A nanobody against the nucleoid-associated protein CMJ77_07345

A glycine in a small loop marks this site on the nucleoid-associated protein CMJ77_07345, from Planctomycetales. Having no side chain, it leaves its backbone open to a binder, next to a helical surface that mixes acidic and hydrophobic residues.

Target sequence: MRQAQEMGGRMQEINEQLKVKRVQGEAGGGMVRVEANGLGEILKVTIEPSLIERQELEMIEDLVPAAVNQALRNAKEAHAELMKSLTDGFELPGLDEAMAKFTGGGNITD

Starting nanobody: DVQLQESGGGLVQAGGSLRLSCAASGSISSFRAMGWWRQAPGKEREFVARISKRGRTSLADSVKGRFTISIDSAENTLALQMNRLKPEDTAVYYCFAVDLNEYWGQGTQVTVSS

In silico complex, binder last:
């Protein structure tokens, strides 16, 4: 019981660090840009005004998913880098698996 | 991973024409859109032309009436026909494709002499 609570507290601290992490995605040479945090929450979408002025709806619809997916991949990499840097100084059995499950959106098991 | 390879670049006199091609390692029909961007020395990369899966095209104002973008499904290539070339069209031309991700080619040099 105490070990599960302590693990939960450490995972909460990791999530707080991921919330302040910033990553970017873009598509169309920067015509659509996306900012996300390390938890994969999309924080800002910026669309080049010329796409709006030219009524390029189809281009926007094609580029937004690509930009978002790039931001989400970068968030996943930032997540993995944080987990790796935090576990390099720890030699606890199963810690890496626990952090991977927690950060992958799964429930903590064991 | 998708690979895009441009060809057809080179040196041409002002007023001349070039046709660029872009070959894709996967089926072109799987992309939502393909297109061309270019980058002149010392400038940011700029949009040139795009064609969607349904054949709808969009061109930058600077090339409208001079450039035509098309897809050759039988050859699995994207093409850019460039007519009435000007020195300001000198740049590295990049092929791009987009599905749920975006892919870029390595670029091909186009040089338009006065």
């Amino acid at each position: 019981m105490r070990q599960a609570q302590e693990m939960g507290g450490r995972m909460q601290e990791i999530n707080e660090q991921l919330k302040v992490k910033r990553v970017q995605g873009e598509a169309g040479g920067g015509m659509v840009r996306v900012e996300a945090n390390g938890l994969g929450e999309i924080l800002k979408v910026t669309i080049e005004p010329s796409l709006i002025e030219r009524q390029e709806l189809e281009m926007i619809e094609d580029l937004v998913p690509a930009a978002v997916n790039q931001a989400l991949r970068n968030a996943k990499e930032a997540h993995a880098e944080l987990m790796k840097s935090l576990t390099d100084g720890f030699e606890l059995p199963g810690l890496d698996e626990a952090m991977a499950k927690f950060t992958g959106g799964g429930n903590i098991t064991d | 991973d998708v690979q895009l390879q441009e060809s057809g670049g080179g040196l041409v006199q002002a007023g001349g024409s070039l046709r660029l091609s872009c070959a894709a390692s996967g089926s072109i029909s799987s992309f939502r859109a393909m297109g061309w961007w270019r980058q002149a020395p010392g400038k940011e990369r700029e949009f040139v032309a795009r064609i969607s899966k349904r054949g709808r095209t969009s061109l930058a104002d600077s090339v409208k009436g001079r450039f035509t973008i098309s897809i050759d499904s039988a050859e699995n290539t994207l093409a850019l026909q460039m007519n009435r070339l000007k020195p300001e069209d000198t740049a590295v031309y990049y092929c791009f494709a987009v599905d749920l991700n975006e892919y870029w080619g390595q670029g091909t040099q186009v040089t338009v002499s006065s």

All structures and binding outcomes here are a computer model's predictions, not measurements. Residues are numbered sequentially along each chain, without an antibody scheme.

At the start, the binder's CDR1 and CDR2 loops face target Glu56, Glu58 and Asp62, its framework meets target Gly28, Met31 and Met59, and CDR3 spans the glycine loop and the helix. Each step makes one or more substitutions in the baseline, the best design so far, and is compared with it.

1. What does E102N do in CDR3, where the binder's Glu102 rests on target Ala27 and hydrogen-bonds to the backbone of Gly28? Predicted affinity decreases, and the starting design remains the baseline. The model cannot place the variant with confidence. Asparagine is shorter and neutral, so it may reach that backbone less well.

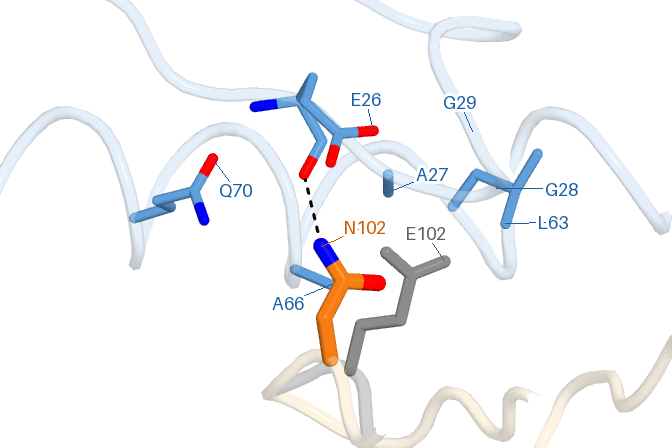
E102N beside target Ala27, Gly28 and Gly29, with the old side chain in gray, the new one in orange and target residues in blue. Dashes in these pictures mark polar contacts in a single prediction; a bond that most other predictions lack is treated as absent in the text.

2. How does S52H fare in CDR2, replacing a serine that lies against target Glu58 and hydrogen-bonds to it? It ranks worse and is dropped. Its contacts are uncertain, but a histidine ring may need more room than the small hydroxyl it replaces.

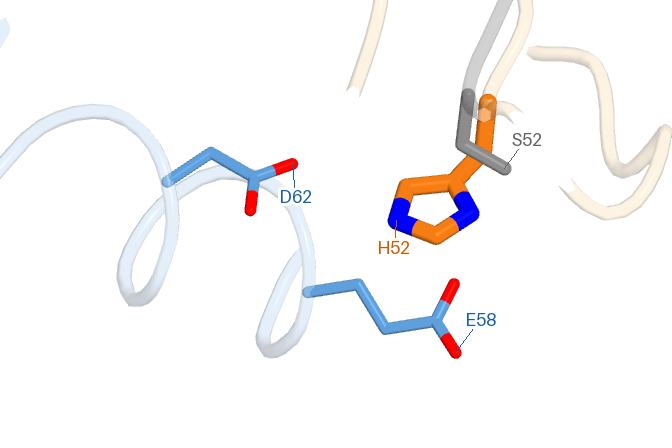
S52H near target Glu58 and Asp62.

3. What happens with A33Y in CDR1, where alanine only grazes target Asp62? The substitution is predicted to impair binding, so alanine stays. No reliable arrangement of the complex emerges. Tyrosine's broad, rigid ring may be the wrong shape for the space beside the helix.

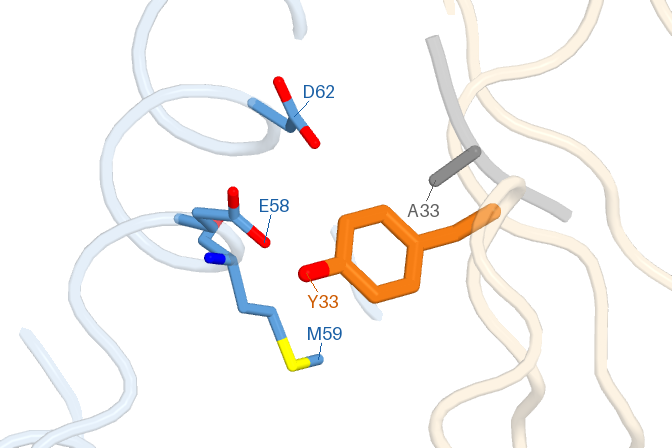
A33Y with target Glu58, Met59 and Asp62.

4. Can a hydrophobic side chain, through E102L, take over from the glutamate touching target Ala27 and Gly28? Predicted affinity decreases sharply, and the baseline stands. The new contacts cannot be trusted, but leucine's side chain cannot form a hydrogen bond, which plausibly costs the binder its hold on the loop.

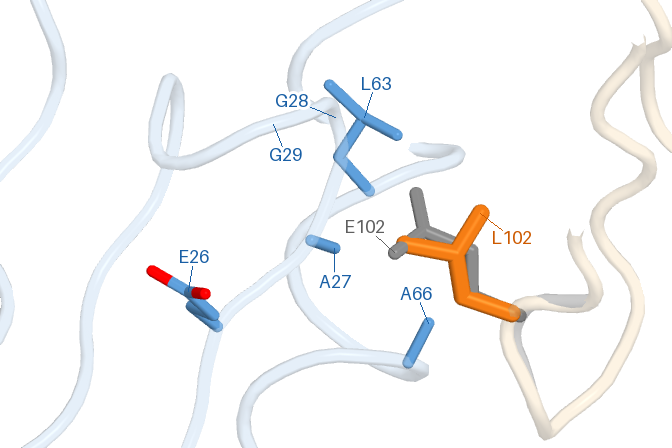
E102L laid onto the baseline's pose, near target Ala27, Gly28 and Leu63.

5. What about E102M, which offers target Ala27 and Gly28 a flexible, unbranched chain in place of glutamate? It ranks far worse and is discarded. The model finds no dependable binding mode. Length and flexibility apparently do not make up for the missing carboxylate.

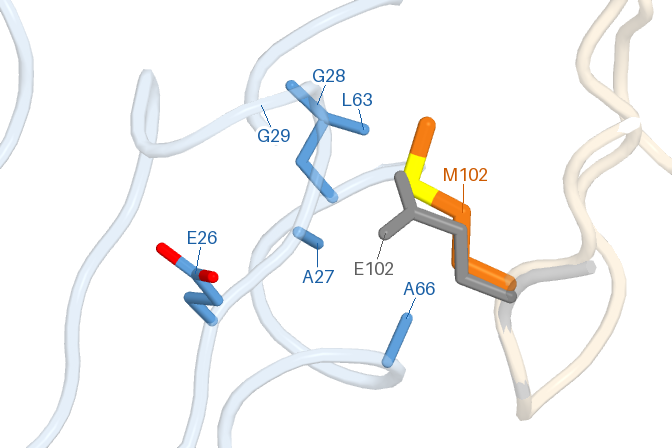
E102M near target Ala27, Gly28 and Ala66.

6. What follows from L100P in CDR3, where leucine's backbone hydrogen-bonds to target Asn69? The variant underperforms in silico, and leucine is retained. Its placement is unresolved. Proline lacks a backbone NH and restricts the chain's angles, and either feature could disturb that bond.

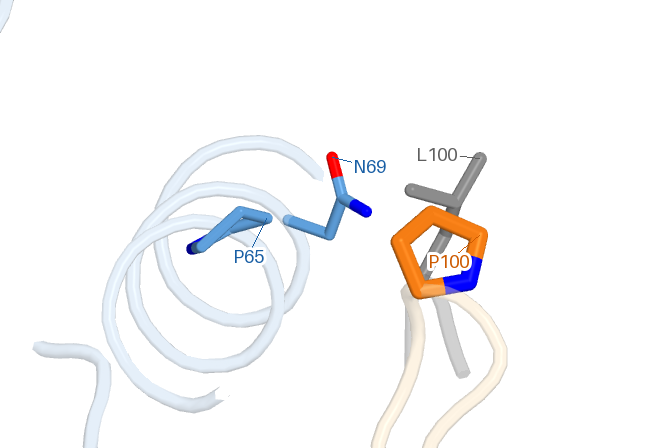
L100P beside target Pro65 and Asn69.

7. How does the binder respond to S52F, trading the serine bonded to target Glu58 for an aromatic ring? By the model, it is much less likely to bind, so serine stays. No convincing complex is predicted. Phenylalanine is bulkier than histidine and has no polar group to offer the glutamate, which may explain the heavier penalty.

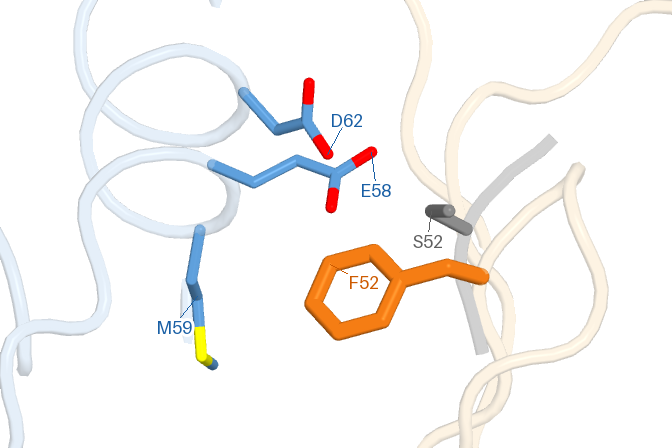
S52F with target Glu58, Met59 and Asp62.

8. What if R32K, R50T and R56G are made together? The binder's Arg32 hydrogen-bonds to the backbone of target Glu61 and touches Asp62. Its Arg50 lies on target Met59 and forms a salt bridge with Asp62, while its Arg56 brushes target Glu58. The combination ranks worse and is set aside. Lys32 keeps only the Asp62 contact, Thr50 keeps only Met59, and Gly56 makes no lasting contact. Elsewhere, binder Arg54 meets target Glu58, and binder Phe47 leaves target Met59. Removing positive charge opposite an acidic surface is a likely cost, though no single substitution can be blamed.

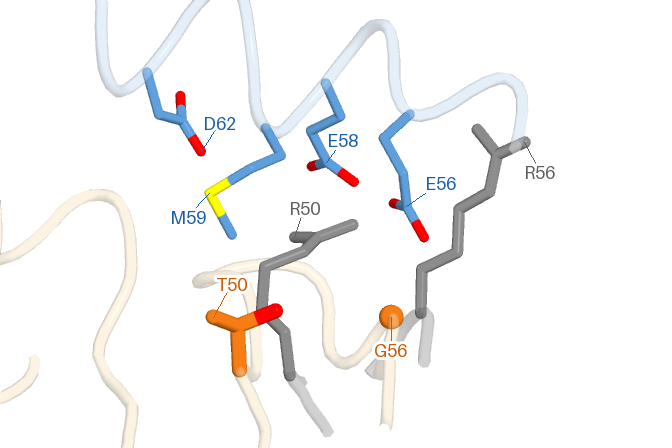
R50T and R56G near target Glu56, Glu58, Met59 and Asp62.

9. What is the effect of E102R, reversing the charge of the residue that contacts target Ala27 and Gly28? It is predicted to impair binding severely and is rejected. The binding geometry is unclear. Arginine donates hydrogen bonds where glutamate accepts them, so it probably suits this stretch of backbone poorly.

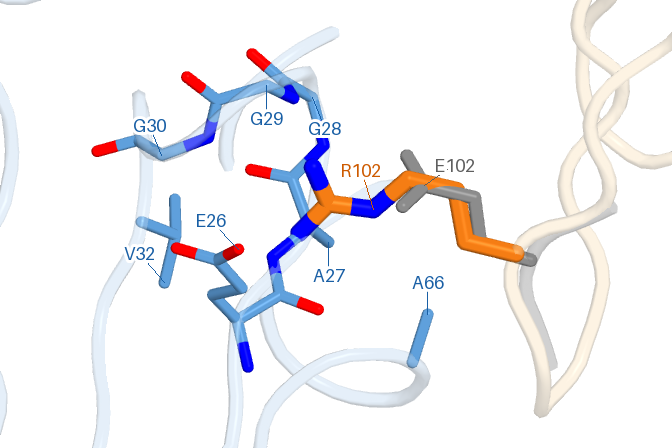
E102R laid onto the baseline's pose, beside target Ala27, Gly28, Gly29 and Gly30.

10. How do R50N, V98I and L100I perform as a set? Beforehand, binder Arg50 touches target Met59 and pairs with Asp62, binder Val98 also leans on Asp62, and binder Leu100 bonds through its backbone to target Asn69. Predicted affinity decreases, and none is kept. Asn50 still touches Met59 but has no salt bridge, Ile98 adds contact with target Leu63, and Ile100 preserves the backbone bond. The lost charge may outweigh the added packing, although the effects are not separated.

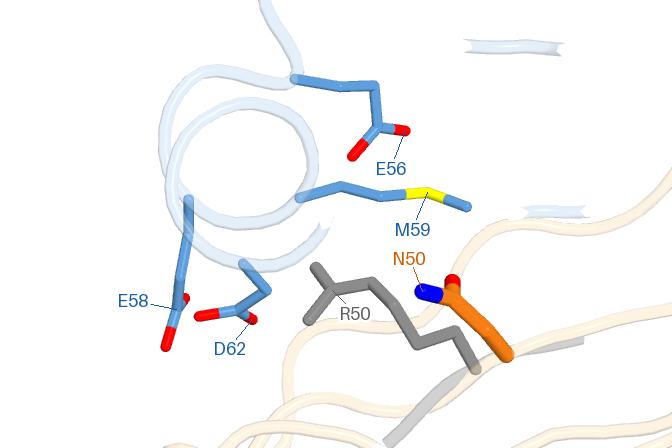
R50N with target Glu56, Glu58, Met59 and Asp62.

11. What comes of combining R32K, N101R and E102D? In the baseline, Arg32 contacts target Glu61 and Asp62, Asn101 hydrogen-bonds to target Arg73, and Glu102 holds target Ala27 and Gly28. The variant underperforms in silico and is not carried forward. Its contacts are too uncertain to interpret. Aspartate may fall short of the loop, as suggested for asparagine, but this step cannot isolate the cause.

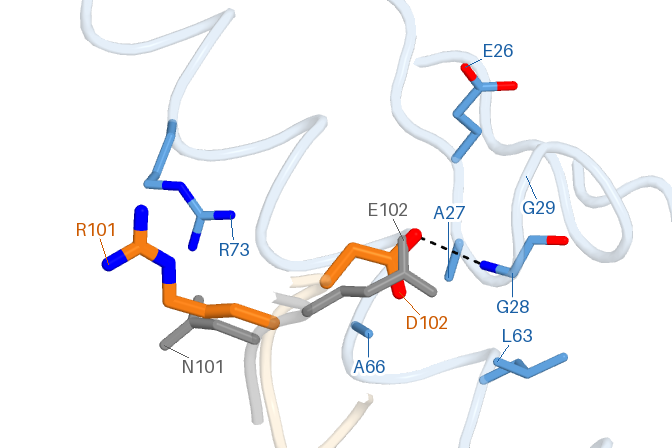
E102D and N101R near target Ala27, Gly28 and Arg73.

12. Does D99E matter, lengthening a CDR3 aspartate that only skims target Asp62? The model finds this variant less likely to bind, so aspartate remains. There is no trustworthy pose, and the slight original contact does not explain the result.

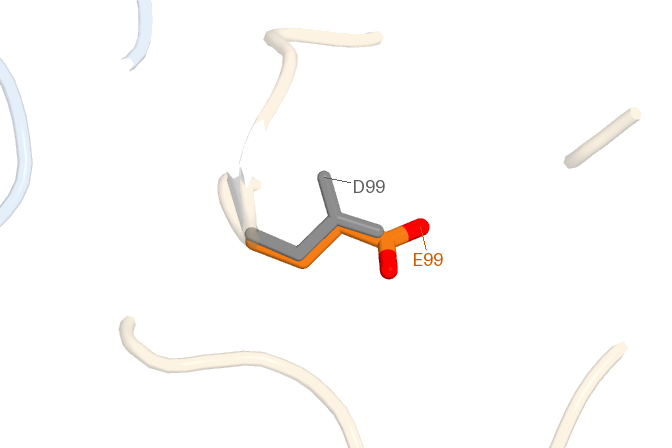
D99E, with no target residue close enough to be drawn.

13. What does S52K bring, putting a positive charge where serine hydrogen-bonds to target Glu58? It ranks worse, leaving the baseline as it is. A salt bridge is chemically conceivable, but the model gives no firm placement to support one. Together with histidine and phenylalanine, lysine suggests that this position needs a small side chain.

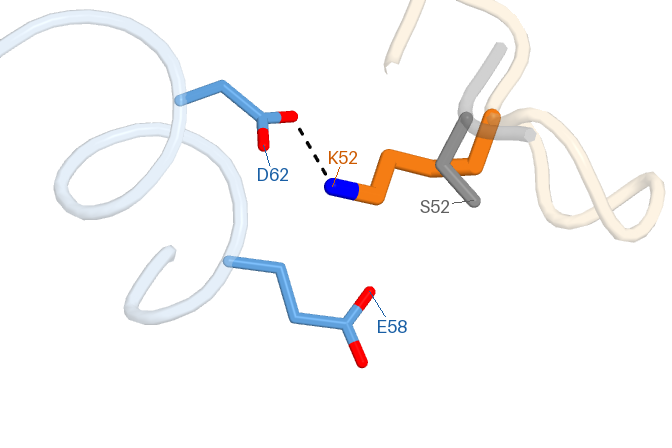
S52K beside target Glu58 and Asp62.

14. How does a binder with S58K, N101K and E102W compare? The original Ser58, Asn101 and Glu102 hydrogen-bond to target Glu56, Arg73 and the Gly28 backbone, respectively. Predicted affinity decreases steeply, and the set is dropped. The complex cannot be modelled with confidence. Losing Glu102 could be enough, judging by the single substitutions there, but the lysines may contribute.

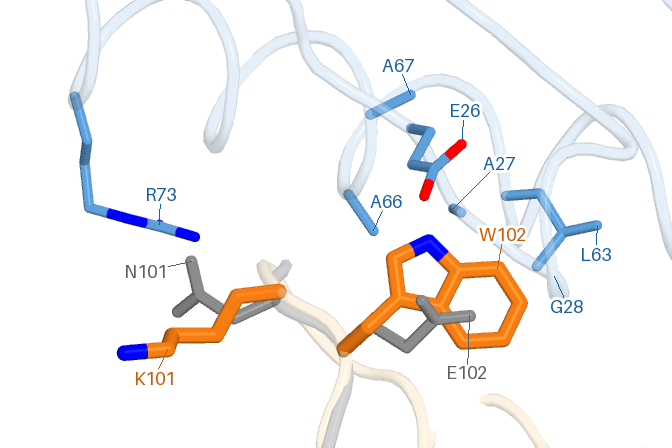
E102W and N101K laid onto the baseline's pose, near target Ala27, Gly28 and Arg73.

15. What changes with A33S, adding a hydroxyl to the alanine at the edge of target Asp62? The variant ranks about the same, and the baseline keeps alanine. Ser33 likewise makes only glancing contact with Asp62. It seems small enough to fit but too short to gain anything.

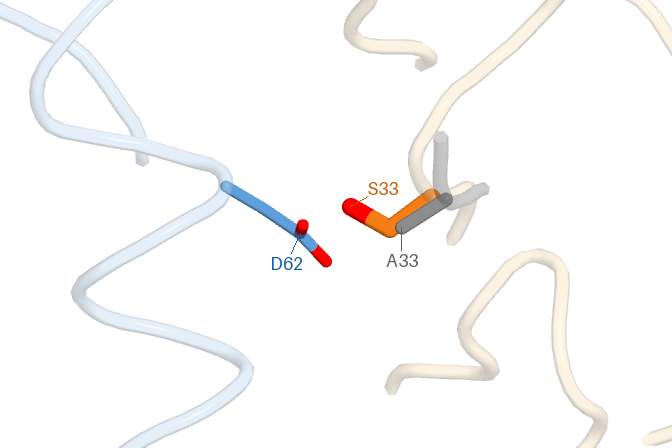
A33S next to target Asp62.

16. What do I28V, A33M and R54S do together? The binder's Ile28 and Arg54 have no consistent contact with the target, and its Ala33 just reaches target Asp62. The combination is predicted to improve binding and becomes the baseline. Met33 settles against target Met59, Asp62 and Leu63, while Val28 stays out of contact and Ser54 grazes target Glu58. Binder Arg50 switches its salt bridge from target Asp62 to Glu58, and binder Arg32 loses its bond to the target's Glu61 backbone. Flexible methionine plausibly fits a hydrophobic patch that serine cannot reach and tyrosine suits poorly, but its share of the gain is not isolated.

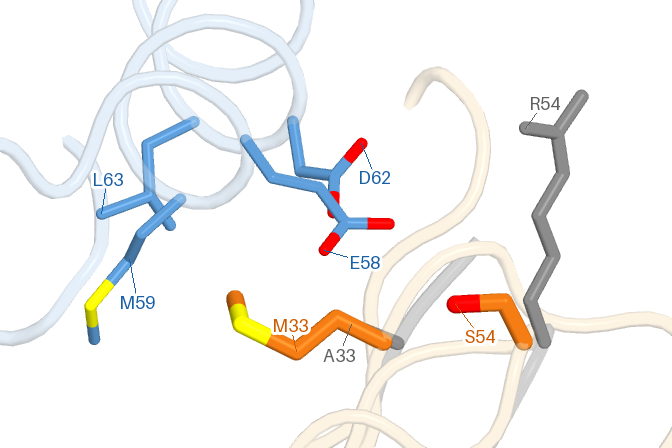
A33M and R54S with target Glu58, Met59, Asp62 and Leu63.

17. What happens when N101R alone replaces the asparagine that hydrogen-bonds to target Arg73? Predicted affinity increases, making this the new baseline. The hydrogen bond is gone, and Arg101 lies against Arg73 despite their like charges. Arginines can stack their flat ends and long chains, so packing may outweigh repulsion. This suggests that step 11 suffers from its other substitutions, although the baseline there is different.

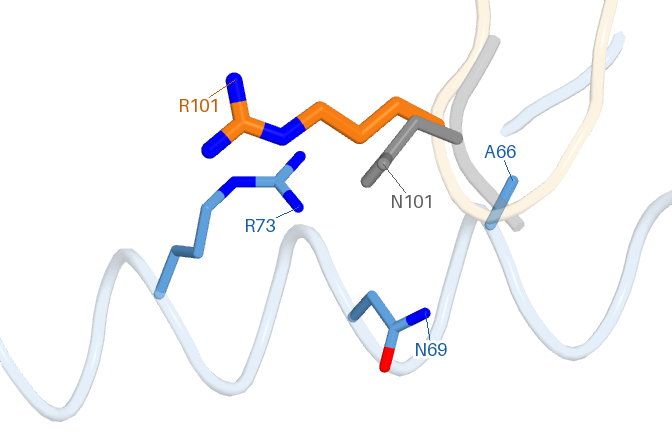
N101R near target Ala66, Asn69 and Arg73.

18. How does D99P play out at the CDR3 aspartate that lightly touches target Asp62? It underperforms badly in silico and is not adopted. The model settles on no reliable complex, and contacts do not account for the drop. Since glutamate also ranks worse here, Asp99 may help shape the binder's own loop.

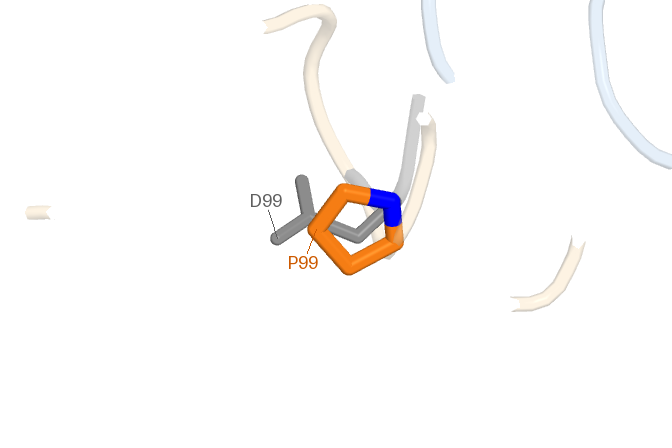
D99P, with no target residue near enough to show.

The best design is the one from step 17, carrying I28V, A33M, R54S and N101R. It ranks far better than the start, and its predicted interface is moderately confident.

Final sequence: DVQLQESGGGLVQAGGSLRLSCAASGSVSSFRMMGWWRQAPGKEREFVARISKSGRTSLADSVKGRFTISIDSAENTLALQMNRLKPEDTAVYYCFAVDLREYWGQGTQVTVSS

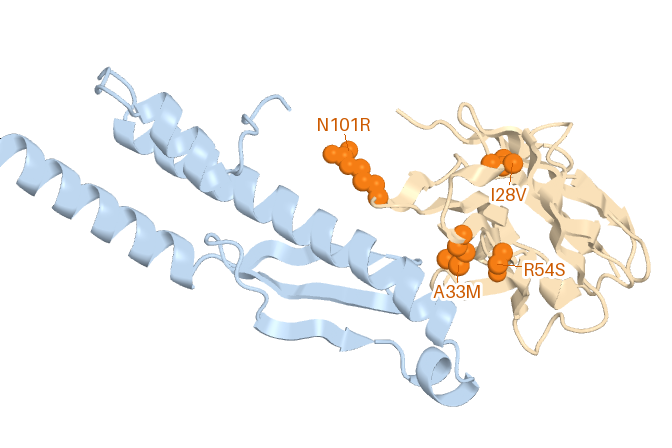
The whole final complex, with the target in pale blue, the binder in pale orange and the side chains that differ from the start as orange spheres.

What does this target want from a binder? At the glycine loop, the predictions favor glutamate at binder position 102, apparently for the reach and chemistry to bond with the backbone of target Gly28. The binder's aromatic Trp37, Phe96 and Trp104 gather around that same glycine. On the hydrophobic patch, the favored design sets a flexible Met33 against target Met59 and Leu63, with binder Phe47 covering target Met31 and Met59.

Opposite target Glu56 and Glu58, the predictions favor keeping the binder's positive Arg50 and Arg56 for salt bridges, along with its small Ser52 and Ser58 for hydrogen bonds. Farther along the helix, they favor a backbone at binder position 100 that can bond to target Asn69, and an arginine at 101 lying against target Arg73. They argue against replacing the binder's Glu102 or Asp99, enlarging Ser52, putting tyrosine at 33 or proline at 100, and, on the weaker evidence of combined substitutions, removing the charge at 50.